A binder for this site on the YD repeat-containing protein from Pseudomonadota faced a mixed chemical problem. The site's strands and loops presented nonpolar side chains among charged and hydroxyl groups, and covering the former risked cutting the latter off from water without supplying new partners.

Target sequence: MNLEDLVSRYFISYSGVKLPLKLVNEIDEGGLDNRNTFFKGYYDERNRLVRCEKLVYGETELLHNYAYDENNVLRQAEITDADGELTLLTFDEQGQPD

Starting nanobody (VHH), 122 residues: EVQLVESGGGLVQPGGSLRLSCAASGFDIFLFPTGWFRQAPGQEREFVALIKSLSGKTDYEDSAKGRFTISRDNAKNTVYLQMNSLKPEDTGVYFCAAGAFHFSEGEDYDYWGQGTQVTVSS

Structure prediction before any mutation:
Amino acid sequence: MNLEDLVSRYFISYSGVKLPLKLVNEIDEGGLDNRNTFFKGYYDERNRLVRCEKLVYGETELLHNYAYDENNVLRQAEITDADGELTLLTFDEQGQPD
Amino acid sequence: EVQLVESGGGLVQPGGSLRLSCAASGFDIFLFPTGWFRQAPGQEREFVALIKSLSGKTDYEDSAKGRFTISRDNAKNTVYLQMNSLKPEDTGVYFCAAGAFHFSEGEDYDYWGQGTQVTVSS
């Protein structure tokens, strides 16, 4: 995944309990100056969320990387926590957990 | 569908203990933060405790520190609130919540249980 080819957007939060995260309350870069905690979302050419970072005091506390199939179904989520522990989730072509 | 079902409330004397349970279905409590809130009659719902996704790090409102412990059992998809040294001011309906992390600005969660009554009275 080539990060320089992605569009970055910034958000205050997410909603729901599904993956990929639905990031909400978008802010521009000017809104970051007064915030210790926010989300940075990276979007591909098809406007899909492919990477999400939760930033706390400039440190990445949570990292999600997402992979989709040709039908825009989420097939893989790679989640890294603040301690560097990796959780790998895979989904079938119906979007259901394997 | 997402469901949160609380249990374990009851009547207890001051200084007593209760253990609340929140059985979750429709999502994985390991992947999303879960919290406990309480509401006394005529008052706003207030934060009690939070357990974060993945790491399981916890946070508590000031009066709960040292008395309450939030924990989880991922295999049962269940979150617990152990309440010790209970006081009359702990009386209220206790709700389990999930769906967003709580900011200091008081953001609401997307999903809530129906609540369980805790009454601390002599």
């Amino acid at each position: 995944m080539n990060l320089e080819d992605l569009v970055s957007r910034y958000f205050i939060s997410y909603s729901g309990v599904k993956l990929p995260l639905k990031l909400v309350n978008e802010i521009d870069e000017g809104g970051l100056d007064n915030r210790n905690t926010f989300f940075k979302g990276y979007y591909d050419e098809r406007n899909r969320l492919v990477r999400c970072e939760k930033l706390v005091y400039g440190e990445t506390e949570l990292l999600h990387n997402y992979a989709y199939d040709e039908n825009n179904v989420l097939r893989q989520a790679e989640i890294t926590d603040a301690d560097g522990e990796l959780t790998l989730l895979t989904f079938d072509e119906q979007g259901q957990p394997d | 569908e997402v469901q949160l079902v609380e249990s374990g409330g009851g009547l207890v004397q001051p200084g007593g203990s209760l253990r609340l349970s929140c059985a979750a279905s429709g999502f994985d409590i390991f992947l999303f933060p879960t919290g406990w809130f309480r509401q006394a009659p005529g008052q706003e719902r207030e934060f009690v405790a939070l357990i974060k996704s993945l790491s399981g790090k916890t946070d508590y409102e000031d009066s709960a520190k040292g008395r309450f412990t939030i924990s989880r059992d991922n295999a049962k998809n269940t979150v617990y609130l152990q309440m010790n040294s209970l006081k009359p001011e702990d009386t209220g309906v206790y709700f389990c919540a999930a769906g967003a992390f709580h900011f200091s600005e008081g953001e609401d969660y997307d999903y809530w249980g129906q609540g369980t009554q805790v009454t601390v009275s002599s």

Every structure was predicted and every outcome computed from its interface, so nothing here was measured. Residues were numbered sequentially along each chain, not by an antibody scheme. Replacements were made in the binder, and each design was compared with the reference, the best design up to that point.

L31V/A100G ranked higher than the start and became the reference. In CDR1, the binder's L31 had rested against target L89, whereas the shorter V31 met target L19. In CDR3, A100 had only grazed target S13 and Y14. G100 formed a main-chain hydrogen bond with target G16, and its neighbor F101 gained another with target Y14, although binder L54 lost contact with target L62. Removing the methyl group plausibly let the two backbones pair, but the replacements were not tested separately.

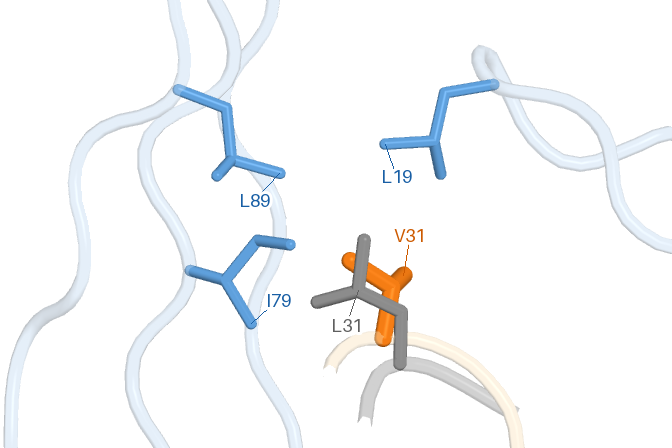
L31V with target L19, I79 and L89, the old side chain in gray, the new one in orange and target residues in blue. Only one of the repeated predictions is pictured each time, with dashes for its possible hydrogen bonds; the text follows the consensus of the predictions, so the two can differ.

F27M/D110Q was a far poorer predicted binder. In the reference, the binder's F27 ring lay against target V17, and its D110 hydrogen-bonded to the backbone of target G16. The design traded a rigid ring for a flexible thioether and a carboxylate for a neutral amide. It could not be placed reliably, leaving the more costly change unidentified.

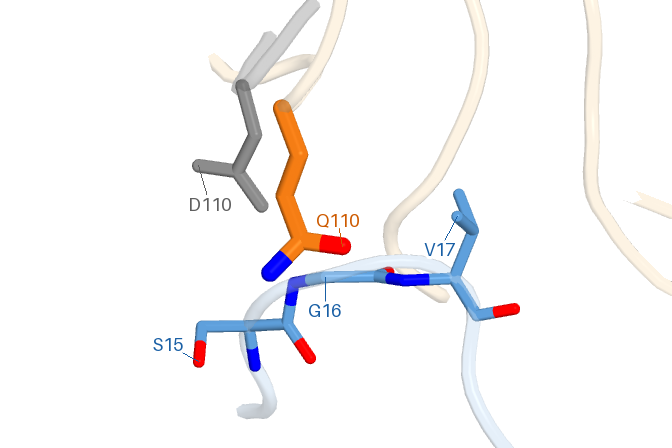
D110Q laid onto the reference pose, with target S15, G16 and V17.

G100I/F101T ranked far lower and gave no dependable pose. Binder F101 had nestled among target S13, Y14, T37, F39 and K54, while it and G100 paired with the target's backbone. Threonine offered much less nonpolar surface, and two adjacent beta-branched residues may also have distorted this part of CDR3.

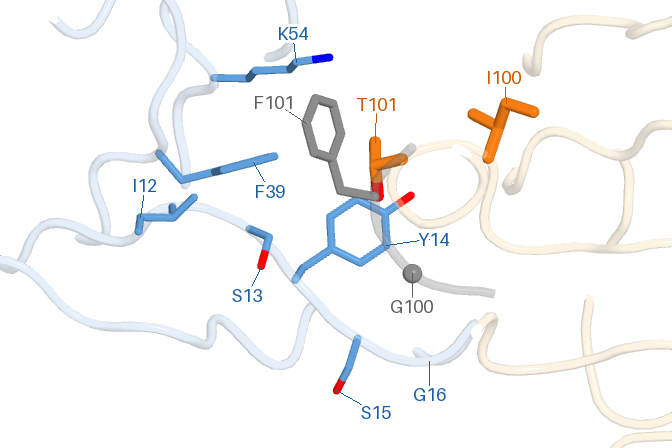
G100I/F101T with target I12 through G16, F39 and K54.

With F101L/D110Y, the nanobody was far less likely to bind, by the model. Leucine kept binder position 101 nonpolar but removed the ring that had met target Y14 and F39. Tyrosine put a bulky phenol where binder D110 had bonded to the backbone of target G16. Either loss could have mattered, and no trustworthy complex emerged to distinguish them.

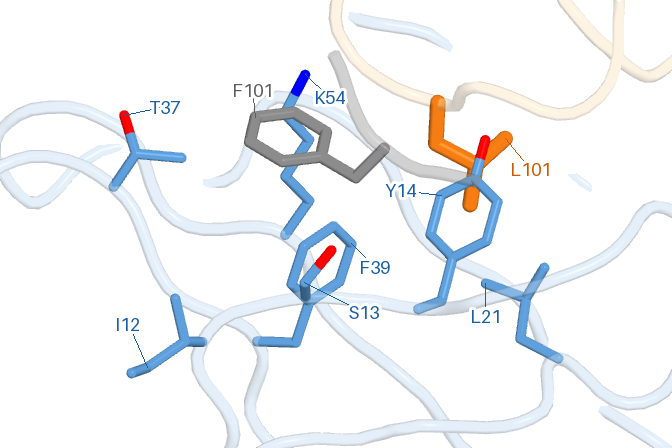
F101L laid onto the reference pose, with target residues including Y14, T37, F39 and K54.

G100A/D110E ranked lower. The binder's longer E110 kept the hydrogen bond to target G16 and added one to target S15, and binder Y111 gained contact with that same glycine. However, A100 only brushed target S13 and Y14, and the main-chain bonds from binder positions 100 and 101 both disappeared. The added contacts apparently did not make up for the lost backbone pairing.

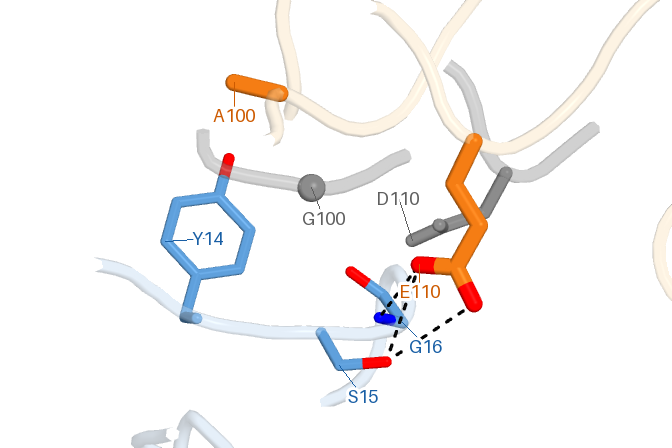
G100A/D110E with target Y14, S15 and G16.

G99Y/Y111M made a much poorer predicted binder, with no reliable placement. In the reference's CDR3, G99 had sat at the edge of target G16 and V17, and Y111 had leaned on that valine. A large ring at 99 may have crowded the target loop, while methionine at 111 gave up a flat surface suited to covering it.

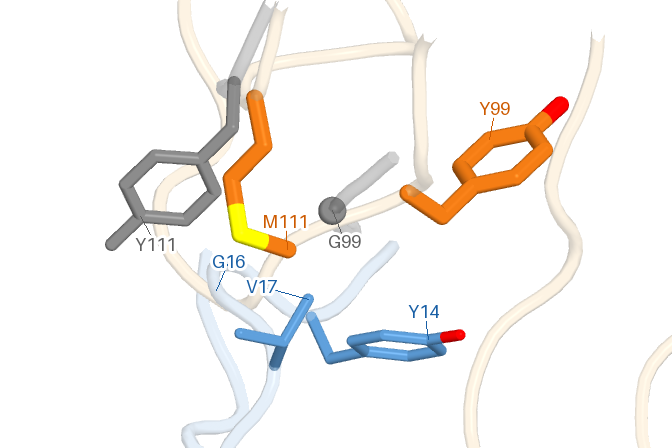
G99Y/Y111M laid onto the reference pose, with target Y14, G16 and V17.

L54Y/S55K was a better predicted binder, and both CDR2 replacements were carried forward. Binder L54 had contacted target I79 and D81. The longer Y54 lay against target L62 and I79 and hydrogen-bonded to target H64, suiting a nonpolar patch with a polar rim. Binder S55 had hardly reached target D81, whereas the positive K55 formed salt bridges with target D81 and D83. Either replacement, or both, could have supplied the gain.

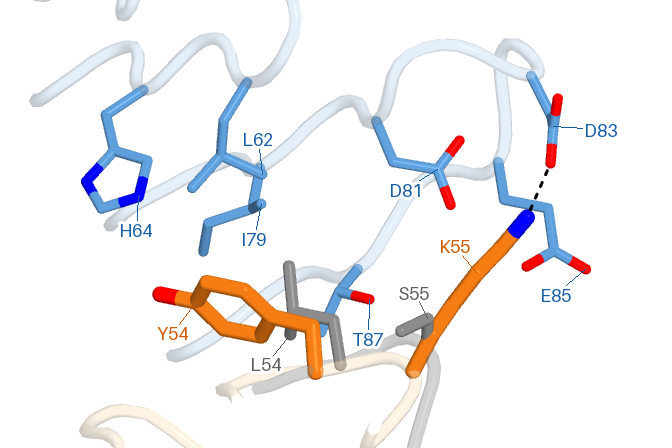
L54Y/S55K with target residues including L62, H64, I79, D81 and D83.

Y54T/G100D ranked about level with the reference, which was retained. The binder's small T54 gave up the tyrosine's contacts and only skimmed target I79, D81 and T87. In a shifted pose, binder D100 hydrogen-bonded to target S13, pressed against target Y14 and F39, and formed a salt bridge with target K54. Binder V2, V31 and H102 picked up target V17, I79 and I12, respectively. These gains seemed to offset losses that included both CDR3 main-chain bonds and the salt bridge to target D81. Position 100 could therefore hold a side chain, perhaps because this one found polar partners.

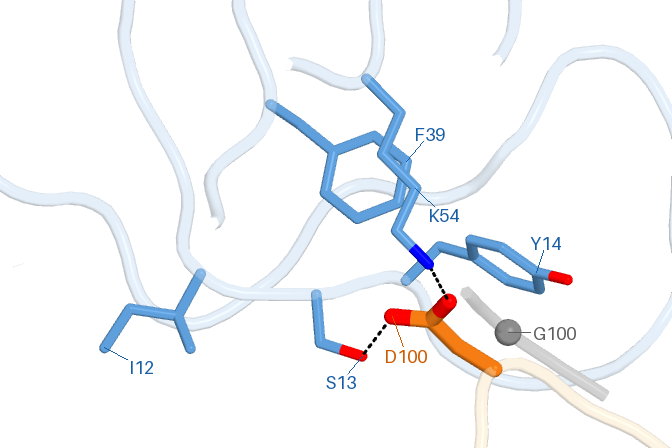
G100D with target S13, Y14, F39 and K54, the reference binder laid onto the new pose.

K55S/F101M was about as likely to bind as the reference, by the model, and was not kept. Binder M101 lost target T37 and K54 but still covered target S13, Y14 and F39 and kept the main-chain bond to Y14, suggesting that flexible methionine could stand in for the ring. Binder S55 lost both salt bridges, and Y54 its bond to target H64. New salt bridges from binder K52 and K57 to target E61 and D83, respectively, may have compensated.

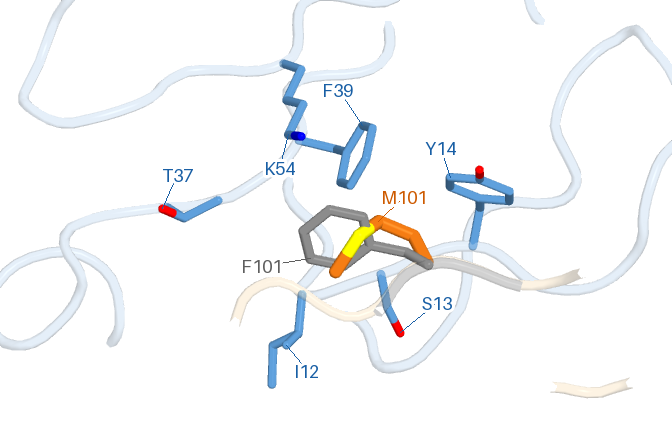
F101M with target I12, S13, Y14, T37, F39 and K54.

F30S/P33I ranked much lower, and its pose was uncertain. The binder's F30 had covered target T87, while its P33 had scarcely met target Y14. Serine removed a broad nonpolar contact, and replacing proline may have loosened the shape of CDR1.

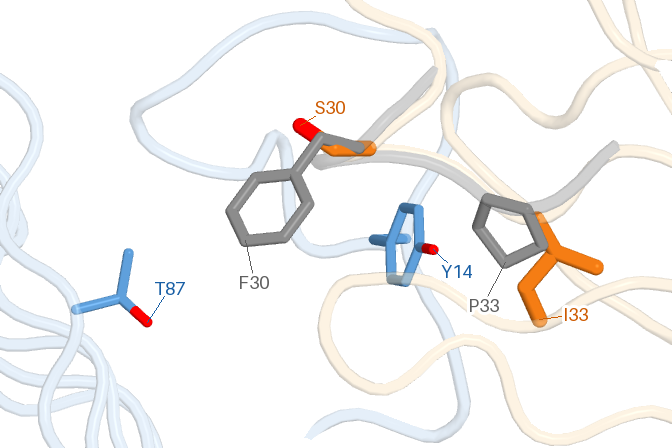
F30S/P33I laid onto the reference pose, with target Y14 and T87.

F32W/Y54G was a far poorer predicted binder and adopted a different pose. Binder W32 contacted the same target residues as F32 had: Y14, V17, K18, L19 and L21. Binder G54 lost the tyrosine's hold on target L62, H64 and I79 and only grazed target T87 and L89. The contacts pointed toward the missing CDR2 side chain, though the larger indole could also have moved the binder.

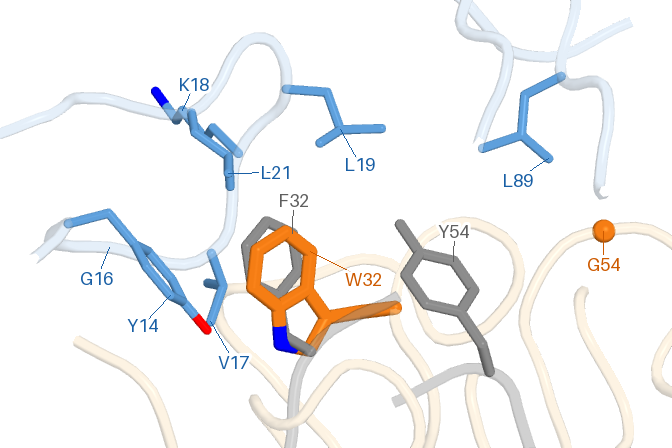
F32W/Y54G with target residues including Y14, V17, L19, L21 and L89.

K55S/G100A left the nanobody less likely to bind, by the model. Binder S55 gave up the salt bridges to target D81 and D83, though binder K57 picked up the latter. With A100, both CDR3 main-chain bonds vanished again, and F101 lost target T37. Since K55S had been tolerated alongside F101M, alanine seemed the likelier cause.

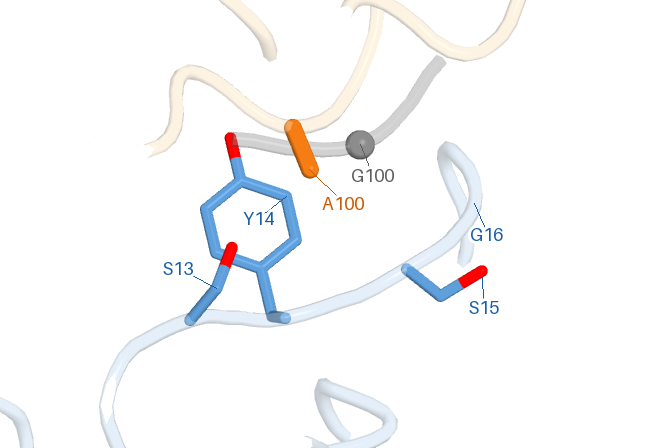
G100A with target S13, Y14, S15 and G16.

F27Y/K55N ranked higher and became the reference. Binder Y27 rested on target V17 as phenylalanine had, while the neutral N55 made only glancing contact with target D81 and D83. Binder F101 gained a backbone hydrogen bond to target S13, and binder Y54 lost its bond to target H64. These contacts did not readily explain the improvement, but they suggested that the lysine's salt bridges were dispensable.

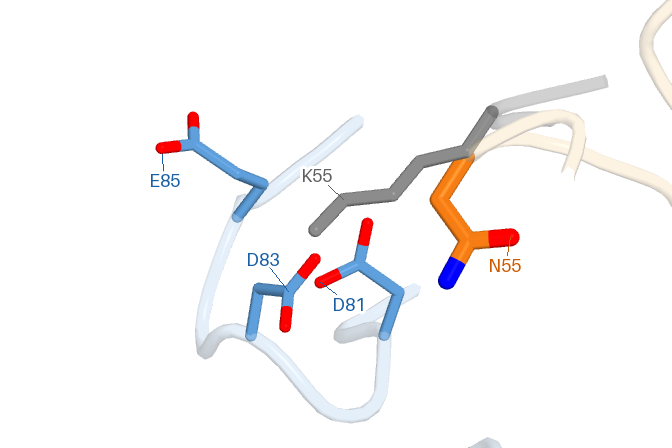
K55N with target D81, D83 and E85.

F32L/G100M fell far lower in rank and yielded no credible pose. Leucine offered less surface than the binder's F32 ring, which had spanned target Y14, V17, K18, L19 and L21. Methionine added bulk where binder G100 had paired with target G16, without aspartate's means of forming a salt bridge. Both changes may have disturbed the fit to the same target segment.

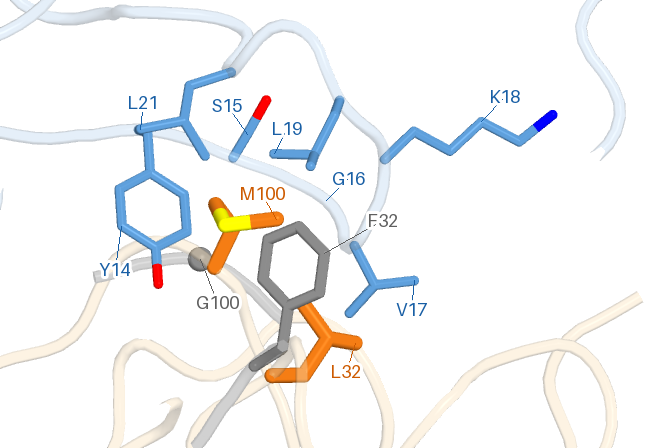
F32L/G100M laid onto the reference pose, with target Y14 through L19 and L21.

G100K/F101L produced a much poorer predicted binder. Both new residues merely brushed target S13 and Y14, so the backbone pairing and the ring's broad contacts were gone, and a salt bridge from binder K57 to target D83 did not rescue the design. Unlike aspartate, lysine at 100 may have been repelled by target K54.

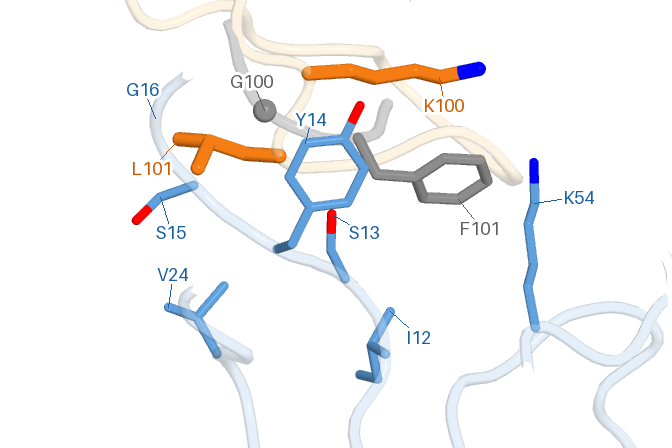
G100K/F101L with target I12 through G16, V24 and K54.

G26R/G100P was far less likely to bind, by the model, and could not be positioned with confidence. Binder G26 had lain at the fringe of target V17, where arginine added bulk and charge. Proline at 100 removed the amide hydrogen and restricted a backbone that had bonded to target G16. Losing either glycine could have reshaped its loop.

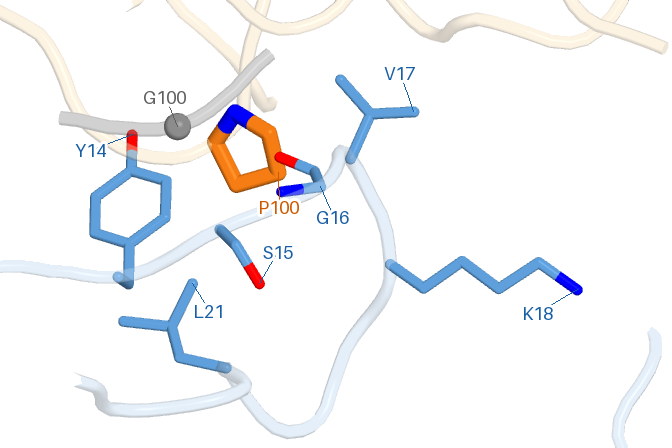
G100P laid onto the reference pose, with target Y14 through K18 and L21.

The best design overall carried F27Y/L31V/L54Y/S55N/A100G. It ranked far higher than the start, and its interface was predicted with confidence.

Final sequence: EVQLVESGGGLVQPGGSLRLSCAASGYDIFVFPTGWFRQAPGQEREFVALIKSYNGKTDYEDSAKGRFTISRDNAKNTVYLQMNSLKPEDTGVYFCAAGGFHFSEGEDYDYWGQGTQVTVSS

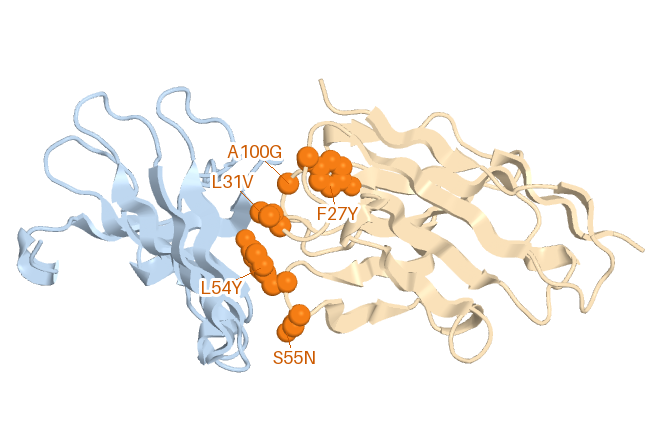
The whole final complex, with the target pale blue, the binder pale orange and side chains that differ from the start as orange spheres.

The predictions favored a binder whose CDR3 paired with the backbone of target Y14 and G16, using glycine at 100, phenylalanine at 101 against target Y14 and F39, and aspartate at 110 as a hydrogen-bond acceptor. Around target V17 they favored aromatic binder residues at 27, 32 and 111, with binder V31 on target L19 and binder F30 on target T87. In CDR2 they favored a large side chain such as tyrosine at 54 over target L62 and I79, while 55 needed no charge. Methionine at 101 and aspartate at 100 were tolerated in the pairs tried. With the caution that replacements always came in pairs, the predictions argued against alanine, bulky nonpolar residues, lysine or proline at 100, leucine or threonine at 101, glycine at 54, and removing the rings at 27, 30, 32 or 111.